# Workshop: Reading a Nanobody Interface, One Mutant at a Time

The target is a DUF2190 family protein from Chitinophagaceae, and the sequence shown may be one domain of it. The binder is a nanobody of 113 residues. Both chains are numbered sequentially, not by an antibody scheme.

Target sequence: MLNQIQSGYSLQLAAPADGVVGGQMYGVGNFIGVVVADAAEGEQFTLVIKGAFDAVKKKAGEAWSQGDALYYSADDGLTKTAGADPVLPLAGYAYADAASADVVGSILLK

The site combines strands and loops. Target V34, V36, V48 and F53 form a greasy patch. Around it lie charged residues (D38, D54, K57 and D102), the exposed backbone of A55 and K57, and a loop containing V103 and V104.

Starting nanobody: DVQLQASGGGSVQAGGSLRLSCVASQNGIFRYYAGWYRQVPGSQRERVALIVDKDIGYAGSVEGRFTISRDNAKNSIYLQMNNLKPEDSAVYYCRAVRFLSYWGQGTQVTVSS

Backbone model:
């Protein structure tokens, strides 16, 4: 008898006031992932929380080395800086190097 | 399913200008990510210019000379290429990302001395 709800690679969530766009990163608490498809406020959408993704928004001015811990900021995208007050949630690890001036990178979700 | 059609390539003298266009067959395909890449035979594709959300990034070799723009009403992106150099000669590809990745077929740019 299984007590498993699902495989744990995705979540079903209600979209926030500004909606969500397919391909963007999104976070709710410590759940950080990639949105599968557009959703307007209050609509259900899928957040994929496992896997490796390119074309994710990166905070410019930070060079990444493969394996670097990456934290999620809704405003800046992914950053190497966890910050303080509040501390940003861990999203995963740099899947590949990225140059300081790059505005996108690749992530392996935690 | 989703089709990206790139156009506007051609031959131009060094110092000249070209404007590339890329039109998507579906609405909203460029809402999150729109990019221009280029490739010379025998090399990897390189990112040239991109829009991700509201951020714009350029390769250092083209910054100040190239401008990416997006027109969501026309389902299109553009690459304005000014002060072209022979090293800008390549096939230029457009890309969209909406969880899946979509690529145009490419348009050839040739810059002669």
């Amino acid at each position: 008898m299984l007590n498993q709800i699902q495989s744990g690679y995705s979540l079903q969530l209600a979209a926030p006031a500004d909606g969500v766009v397919g391909g963007q990163m999104y976070g709710v608490g410590n759940f950080i992932g990639v949105v599968v498809a557009d959703a307007a406020e209050g609509e259900q959408f899928t957040l994929v929380i496992k896997g490796a993704f390119d074309a994710v928004k990166k905070k410019a001015g930070e060079a990444w080395s493969q394996g670097d811990a990456l934290y999620y900021s809704a405003d800046d995208g992914l950053t190497k800086t966890a910050g303080a007050d509040p501390v940003l949630p861990l999203a995963g690890y740099a899947y590949a190097d990225a140059a300081s001036a790059d505005v996108v990178g690749s992530i392996l979700l935690k | 399913d989703v089709q990206l059609q790139a156009s506007g390539g051609g031959s131009v003298q060094a110092g000249g200008s070209l404007r590339l266009s890329c039109v998507a067959s579906q609405n909203g395909i460029f809402r999150y990510y729109a990019g221009w890449y280029r490739q010379v035979p025998g090399s990897q594709r390189e990112r040239v210019a991109l829009i991700v959300d509201k951020d714009i990034g350029y390769a250092g070799s083209v910054e100040g000379r190239f401008t990416i723009s997006r027109d969501n009403a026309k389902n299109s992106i553009y690459l304005q290429m000014n002060n072209l150099k022979p090293e800008d000669s390549a096939v230029y590809y457009c890309r969209a990302v909406r969880f899946l990745s979509y690529w145009g077929q490419g348009t050839q740019v040739t810059v002669s001395s």

In this starting model, binder F99 in CDR3 covers the greasy patch. Y32 and Y33 in CDR1 lie along the strands, and L50, V52, D53 and D55 in CDR2 face K57 and the V103–V104 loop. R31, R47, R95 and R98 pair with target acids.

Everything here, structures and binding effects alike, comes from computer models, so read each outcome as a prediction, not a measurement. Each mutant is compared with the reference, the best design so far. Try to guess each answer before reading it.

## 1. F99V with L100N

Q: In what direction, if any, would F99V plus L100N move binding to the target?

A: Downward, and by a large margin, in the predictions. The reference stays as it is. F99 rests against target V34, V36, V48 and F53, while its neighbor L100 has no steady contact. The mutant's modeled placement is too uncertain to read new contacts. Valine is much smaller than phenylalanine and probably fills the patch poorly, though the pair doesn't separate the two mutations.

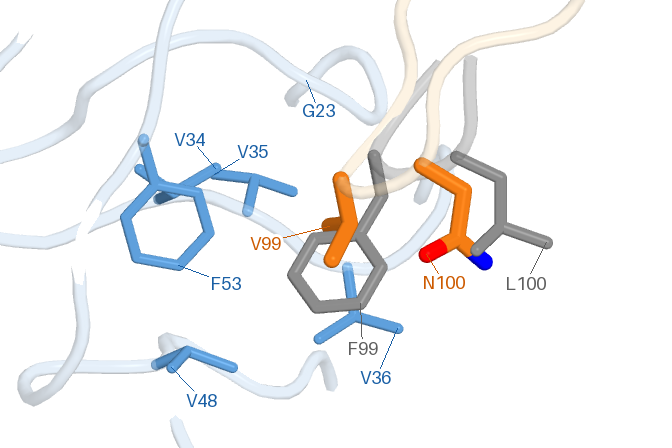
Close-up of F99V and L100N, with the old side chains gray, the new ones orange, and target residues G23, V34, V35, V36, V48 and F53 blue. The close-ups each come from a single predicted structure, whose polar contacts are dashed; the discussion ignores those that don't recur across predictions.

## 2. F99M

Q: How would you describe the impact of F99M on binding?

A: Negative, most likely, and strongly so; the reference is unchanged. This mutation stands alone, so the predicted loss belongs to position 99. Methionine is greasy and fairly long, but it has no ring. That suggests the valine-rich patch wants a flat aromatic face, not just any oily chain. The mutant's pose is unreliable, so its contacts can't confirm this.

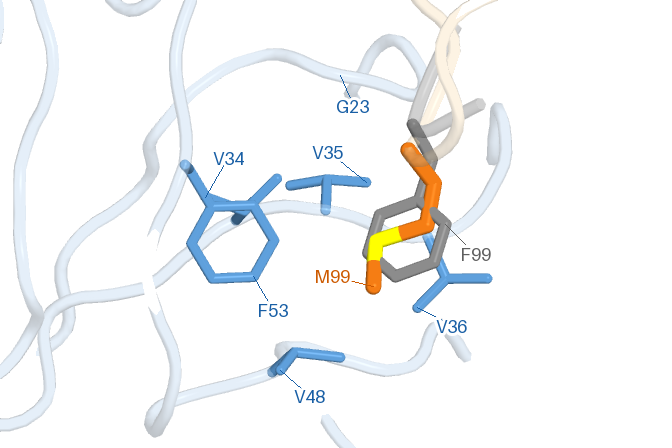
Close-up of F99M, with target residues G23, V34, V35, V36, V48 and F53.

## 3. R95D

Q: Is the R95D variant predicted to be the better binder here?

A: No, predicted comparable, so the reference stays. In the reference, R95 in CDR3 forms a salt bridge with target D54. Aspartate carries the same charge as D54, and D95 finds no steady partner. The whole binder shifts in the model. R31 gives up its salt bridge with target D38 but hydrogen-bonds to the backbone of D18. Y32 loses its contact with G23 and its hydrogen bond to the backbone of A55, and now touches V21. Y33 gains a hydrogen bond to the backbone of G23. These exchanges may roughly cancel out.

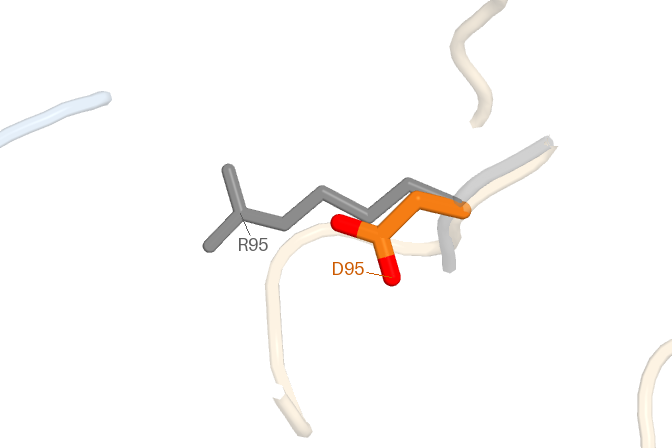
Close-up of R95D, with the old binder laid onto the new pose and no target residue close enough to be drawn.

## 4. F99W

Q: In what direction, if any, would F99W move binding to the target?

A: Downward, by the prediction, though less steeply than with methionine. The reference holds. Tryptophan is aromatic and still touches V34, V36, V48 and F53, just as phenylalanine does. The contact list therefore doesn't explain the drop. Tryptophan's larger size is a possible reason, but only an inference.

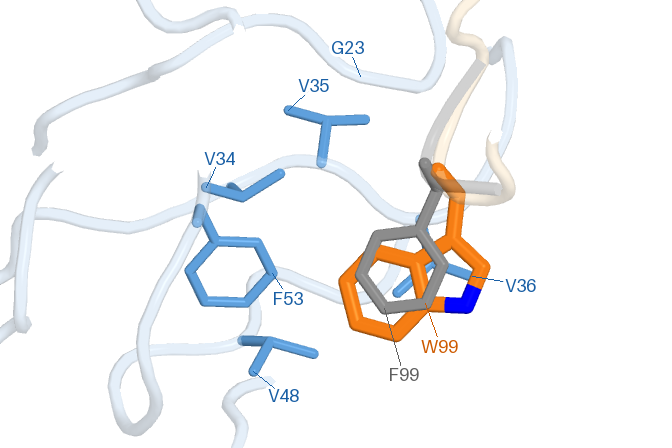
Close-up of F99W, with target residues G23, V34, V35, V36, V48 and F53.

## 5. F99L

Q: How would you describe the impact of F99L on binding?

A: Negative, most likely, and by a wide margin; the reference remains. Here the model is clear enough to show what changes. L99 keeps V36 and F53 but loses V34 and V48. Nearby, R98 gains a contact with target G22, which evidently doesn't compensate. Leucine is oily but smaller than phenylalanine and has no ring, so it likely covers less of the patch.

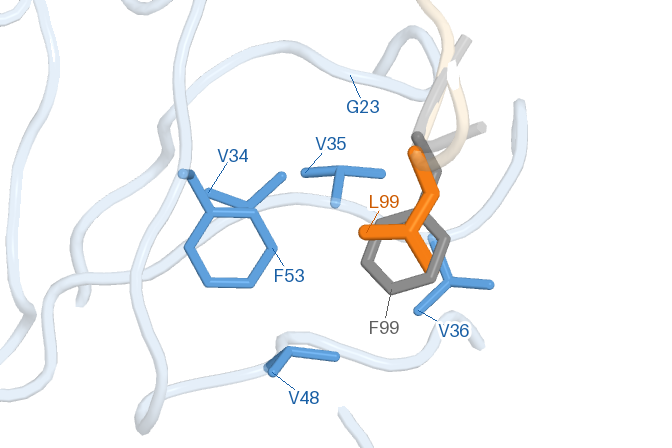
Close-up of F99L, with target residues G23, V34, V35, V36, V48 and F53.

## 6. I56M with F99Y

Q: Is the I56M plus F99Y variant predicted to be the better binder here?

A: Yes, predicted better, and both mutations carry forward into a new reference. Y99 keeps all four of the old contacts: V34, V36, V48 and F53. Tyrosine retains the aromatic ring, which fits the pattern so far. In CDR2, position 56 only grazes target V103 both before and after the change. R98 also gains a contact with G22. The two mutations came together, so neither can claim the gain.

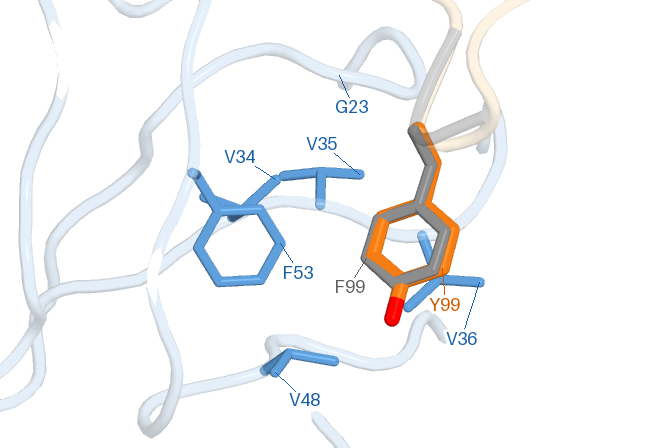
Close-up of F99Y, with target residues G23, V34, V35, V36, V48 and F53.

## 7. Y33P with Y99L

Q: In what direction, if any, would Y33P plus Y99L move binding to the target?

A: Downward, and far, in the predictions; the reference stays. In CDR1, Y33 lies against target A55 and V104, while Y99 covers the greasy patch. Both replacements remove an aromatic ring, a likely loss of contact surface. The mutant's modeled pose can't be trusted in detail, and the pair doesn't show how much each mutation costs.

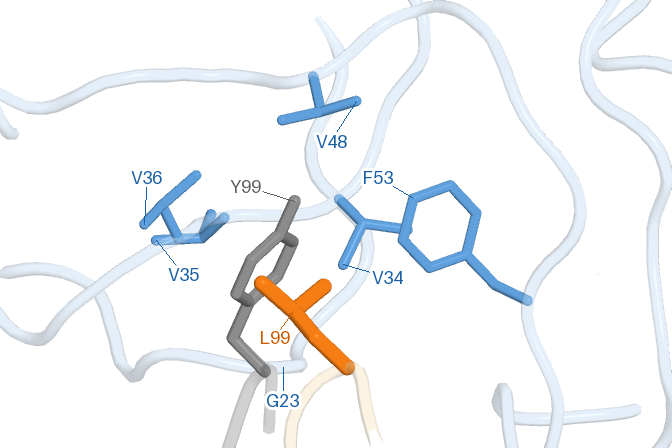
Close-up of Y99L, with target residues G23, V34, V35, V36, V48 and F53.

## 8. R98K with Y99F

Q: How would you describe the impact of R98K plus Y99F on binding?

A: Negligible, most likely, so the reference is kept. K98 still touches G22 and still forms a salt bridge with target D38, because lysine keeps arginine's positive charge. F99 holds the same four patch residues as Y99. Each replacement is conservative, which plausibly explains the flat prediction.

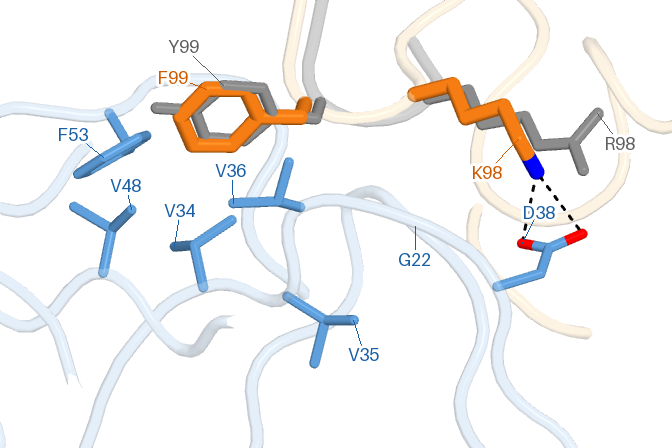
Close-up of R98K and Y99F, with target residues G22, V34, V35, V36, D38, V48 and F53.

## 9. G57S with Y99H

Q: Is the G57S plus Y99H variant predicted to be the better binder here?

A: No, predicted far worse, and the reference stands. G57 in CDR2 makes only slight contact with target V103, whereas Y99 sits on the greasy patch. Histidine has an aromatic ring, but a smaller and more polar one, which probably suits valines and a phenylalanine less well. No dependable pose is available to test that, and G57S may contribute too.

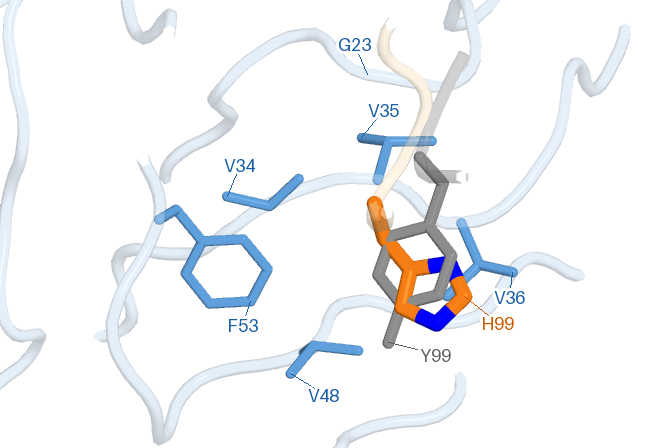
Close-up of Y99H, with target residues G23, V34, V35, V36, V48 and F53.

## 10. Y32H with Y99K

Q: In what direction, if any, would Y32H plus Y99K move binding to the target?

A: Steeply downward, by the prediction; the reference is untouched. Y32 in CDR1 touches target G23 and Q24, and its side chain hydrogen-bonds to the backbone of A55 and K57. Y99 covers the greasy patch, where a charged lysine is likely a poor match. The model gives no trustworthy pose, and the two losses can't be separated.

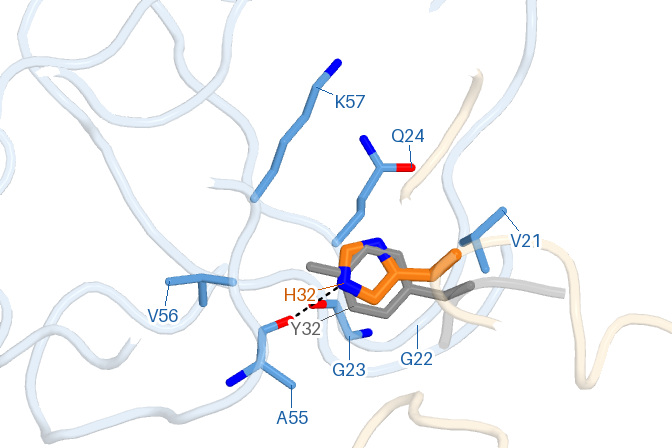
Close-up of Y32H, with target residues V21, G22, G23, Q24, A55, V56 and K57.

## 11. R98S

Q: How would you describe the impact of R98S on binding?

A: Positive, most likely, and R98S joins I56M and F99Y in the new reference. This is a single mutation, so the predicted gain is its own. It is also a surprise: R98 has a salt bridge with target D38 and a contact with G22, while S98 merely brushes G22, G23 and V36. The listed contacts don't explain the improvement. They do show that a long charged side chain isn't essential at this position.

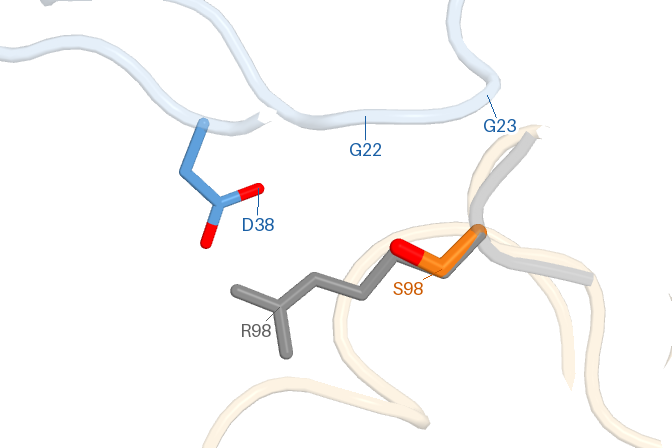
Close-up of R98S, with target residues G22, G23 and D38.

## 12. Y32G with D55R

Q: Is the Y32G plus D55R variant predicted to be the better binder here?

A: No, predicted much worse, so the reference remains. Y32 touches G23, Q24 and A55 and hydrogen-bonds to the backbone of A55 and K57. Glycine has no side chain to do either job, a likely cost. In CDR2, D55 rests against target V103, and arginine reverses its charge. The mutant's placement is uncertain, and the blame can't be divided.

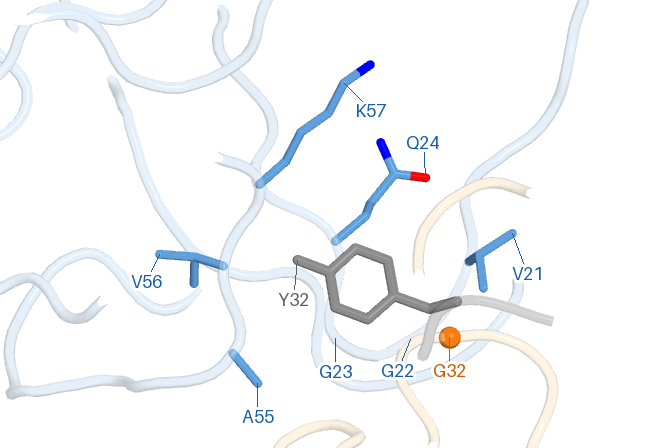
Close-up of Y32G, with target residues V21, G22, G23, Q24, A55, V56 and K57.

## 13. V52R with G57A

Q: In what direction, if any, would V52R plus G57A move binding to the target?

A: Downward, by a large predicted margin; the reference holds. V52 in CDR2 contacts target K57, V103 and V104. R52 still touches K57 and V104, and its side chain hydrogen-bonds to the backbone of V103, but it brings a positive charge close to positive K57. That repulsion is a probable cost. Binder D53 loses its salt bridge with K57, and L50 loses V103 and V104. A57 still only skims V103, though its share isn't isolated.

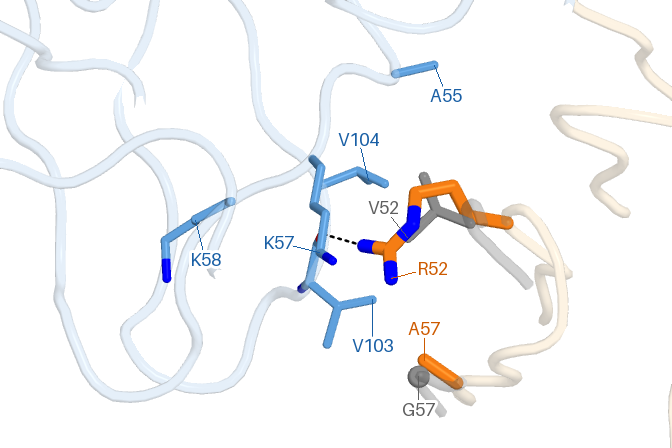
Close-up of V52R and G57A, with target residues A55, K57, K58, V103 and V104.

## 14. Y32F with G57K

Q: How would you describe the impact of Y32F plus G57K on binding?

A: Negative, most likely, and severely; the reference stays. F32 keeps G23 and Q24 but has no hydroxyl, and the hydrogen bonds to the backbone of target A55 and K57 disappear. That is a plausible part of the loss. The binder's new K57 reaches target A101 and V103, while L50 and V52 lose V103 and Y99 loses V34. The pair leaves the main cause open.

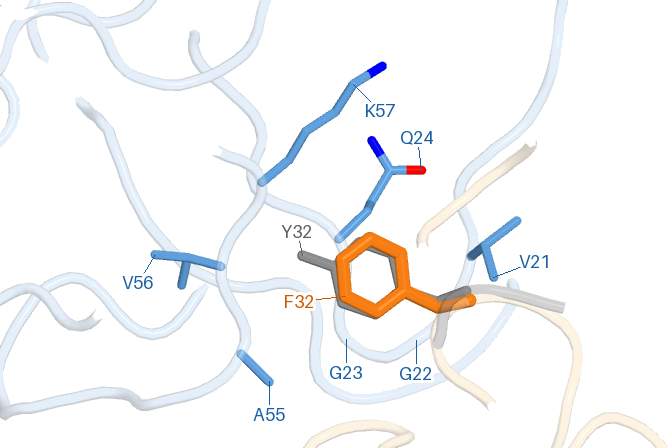
Close-up of Y32F, with target residues V21, G22, G23, Q24, A55, V56 and K57.

## 15. D55Q with S98A

Q: Is the D55Q plus S98A variant predicted to be the better binder here?

A: No, predicted comparable, and the reference is retained. Q55 keeps the contact with target V103, and A98 brushes G22, G23 and V36 just as S98 does. With contacts unchanged, a flat result is reasonable. It suggests that neither the charge at 55 nor the hydroxyl at 98 matters much, unless two effects cancel.

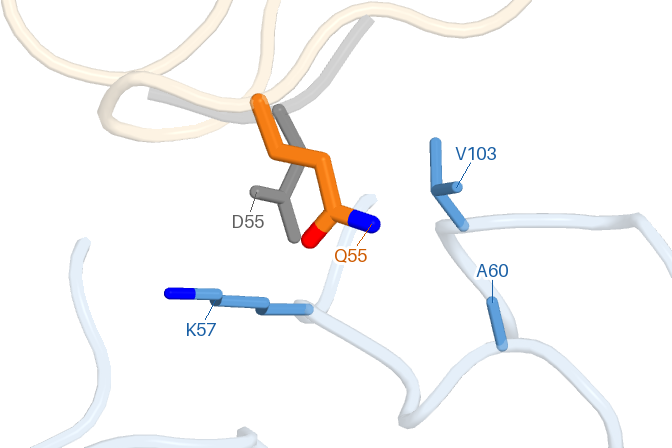
Close-up of D55Q, with target residues K57, A60 and V103.

## 16. L50S with D53E

Q: In what direction, if any, would L50S plus D53E move binding to the target?

A: Upward, by the prediction, and both mutations enter the reference. L50 in CDR2 contacts V103 and V104, but S50 scarcely reaches them. E53 preserves the salt bridge with target K57, as expected from its matching negative charge. Framework R47 gains a contact with V104. Losing an oily contact doesn't obviously help, so the contacts leave the gain largely unexplained, and the two mutations can't be ranked.

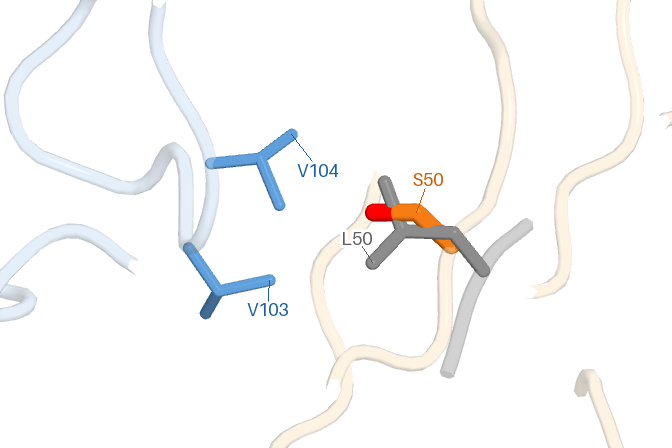
Close-up of L50S, with target residues V103 and V104.

## The best design

The last reference is the overall best. It carries L50S, D53E, I56M, R98S and F99Y, and is predicted to bind far better than the starting nanobody.

Final nanobody: DVQLQASGGGSVQAGGSLRLSCVASQNGIFRYYAGWYRQVPGSQRERVASIVEKDMGYAGSVEGRFTISRDNAKNSIYLQMNNLKPEDSAVYYCRAVSYLSYWGQGTQVTVSS

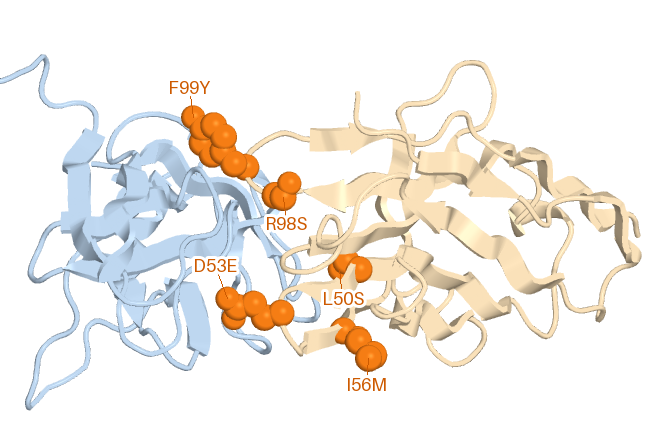
The whole final complex, with the target pale blue, the binder pale orange, and the side chains that differ from the start shown as orange spheres.

## What this target wants from a binder

The predictions favor an aromatic ring of the right size at position 99, against V34, V36, V48 and F53. Tyrosine and phenylalanine both serve. Methionine and leucine alone are predicted far worse, and tryptophan worse. Valine, histidine and lysine also fall far, though each was tested with a partner mutation.

At position 32, keep tyrosine, which combines a ring with hydrogen bonds to the target's backbone. Histidine, glycine and phenylalanine all appear in strongly losing mutants, but always in pairs. Y33 carries a similar caution from its one paired test.

Facing target K57, the predictions favor a negative side chain at 53 and advise against a positive one at 52. Glycine at 57 is the safer choice, since serine, alanine and lysine all came with large losses, again in pairs.

Some positions are more forgiving. Position 98 does well with small serine, and position 50 accepts serine alongside D53E. Position 55 tolerates glutamine. R95 can become aspartate at little predicted cost, but the pose moves. R31 and R47, which pair with D38 and D102, went untested, so keeping them is simply the cautious choice.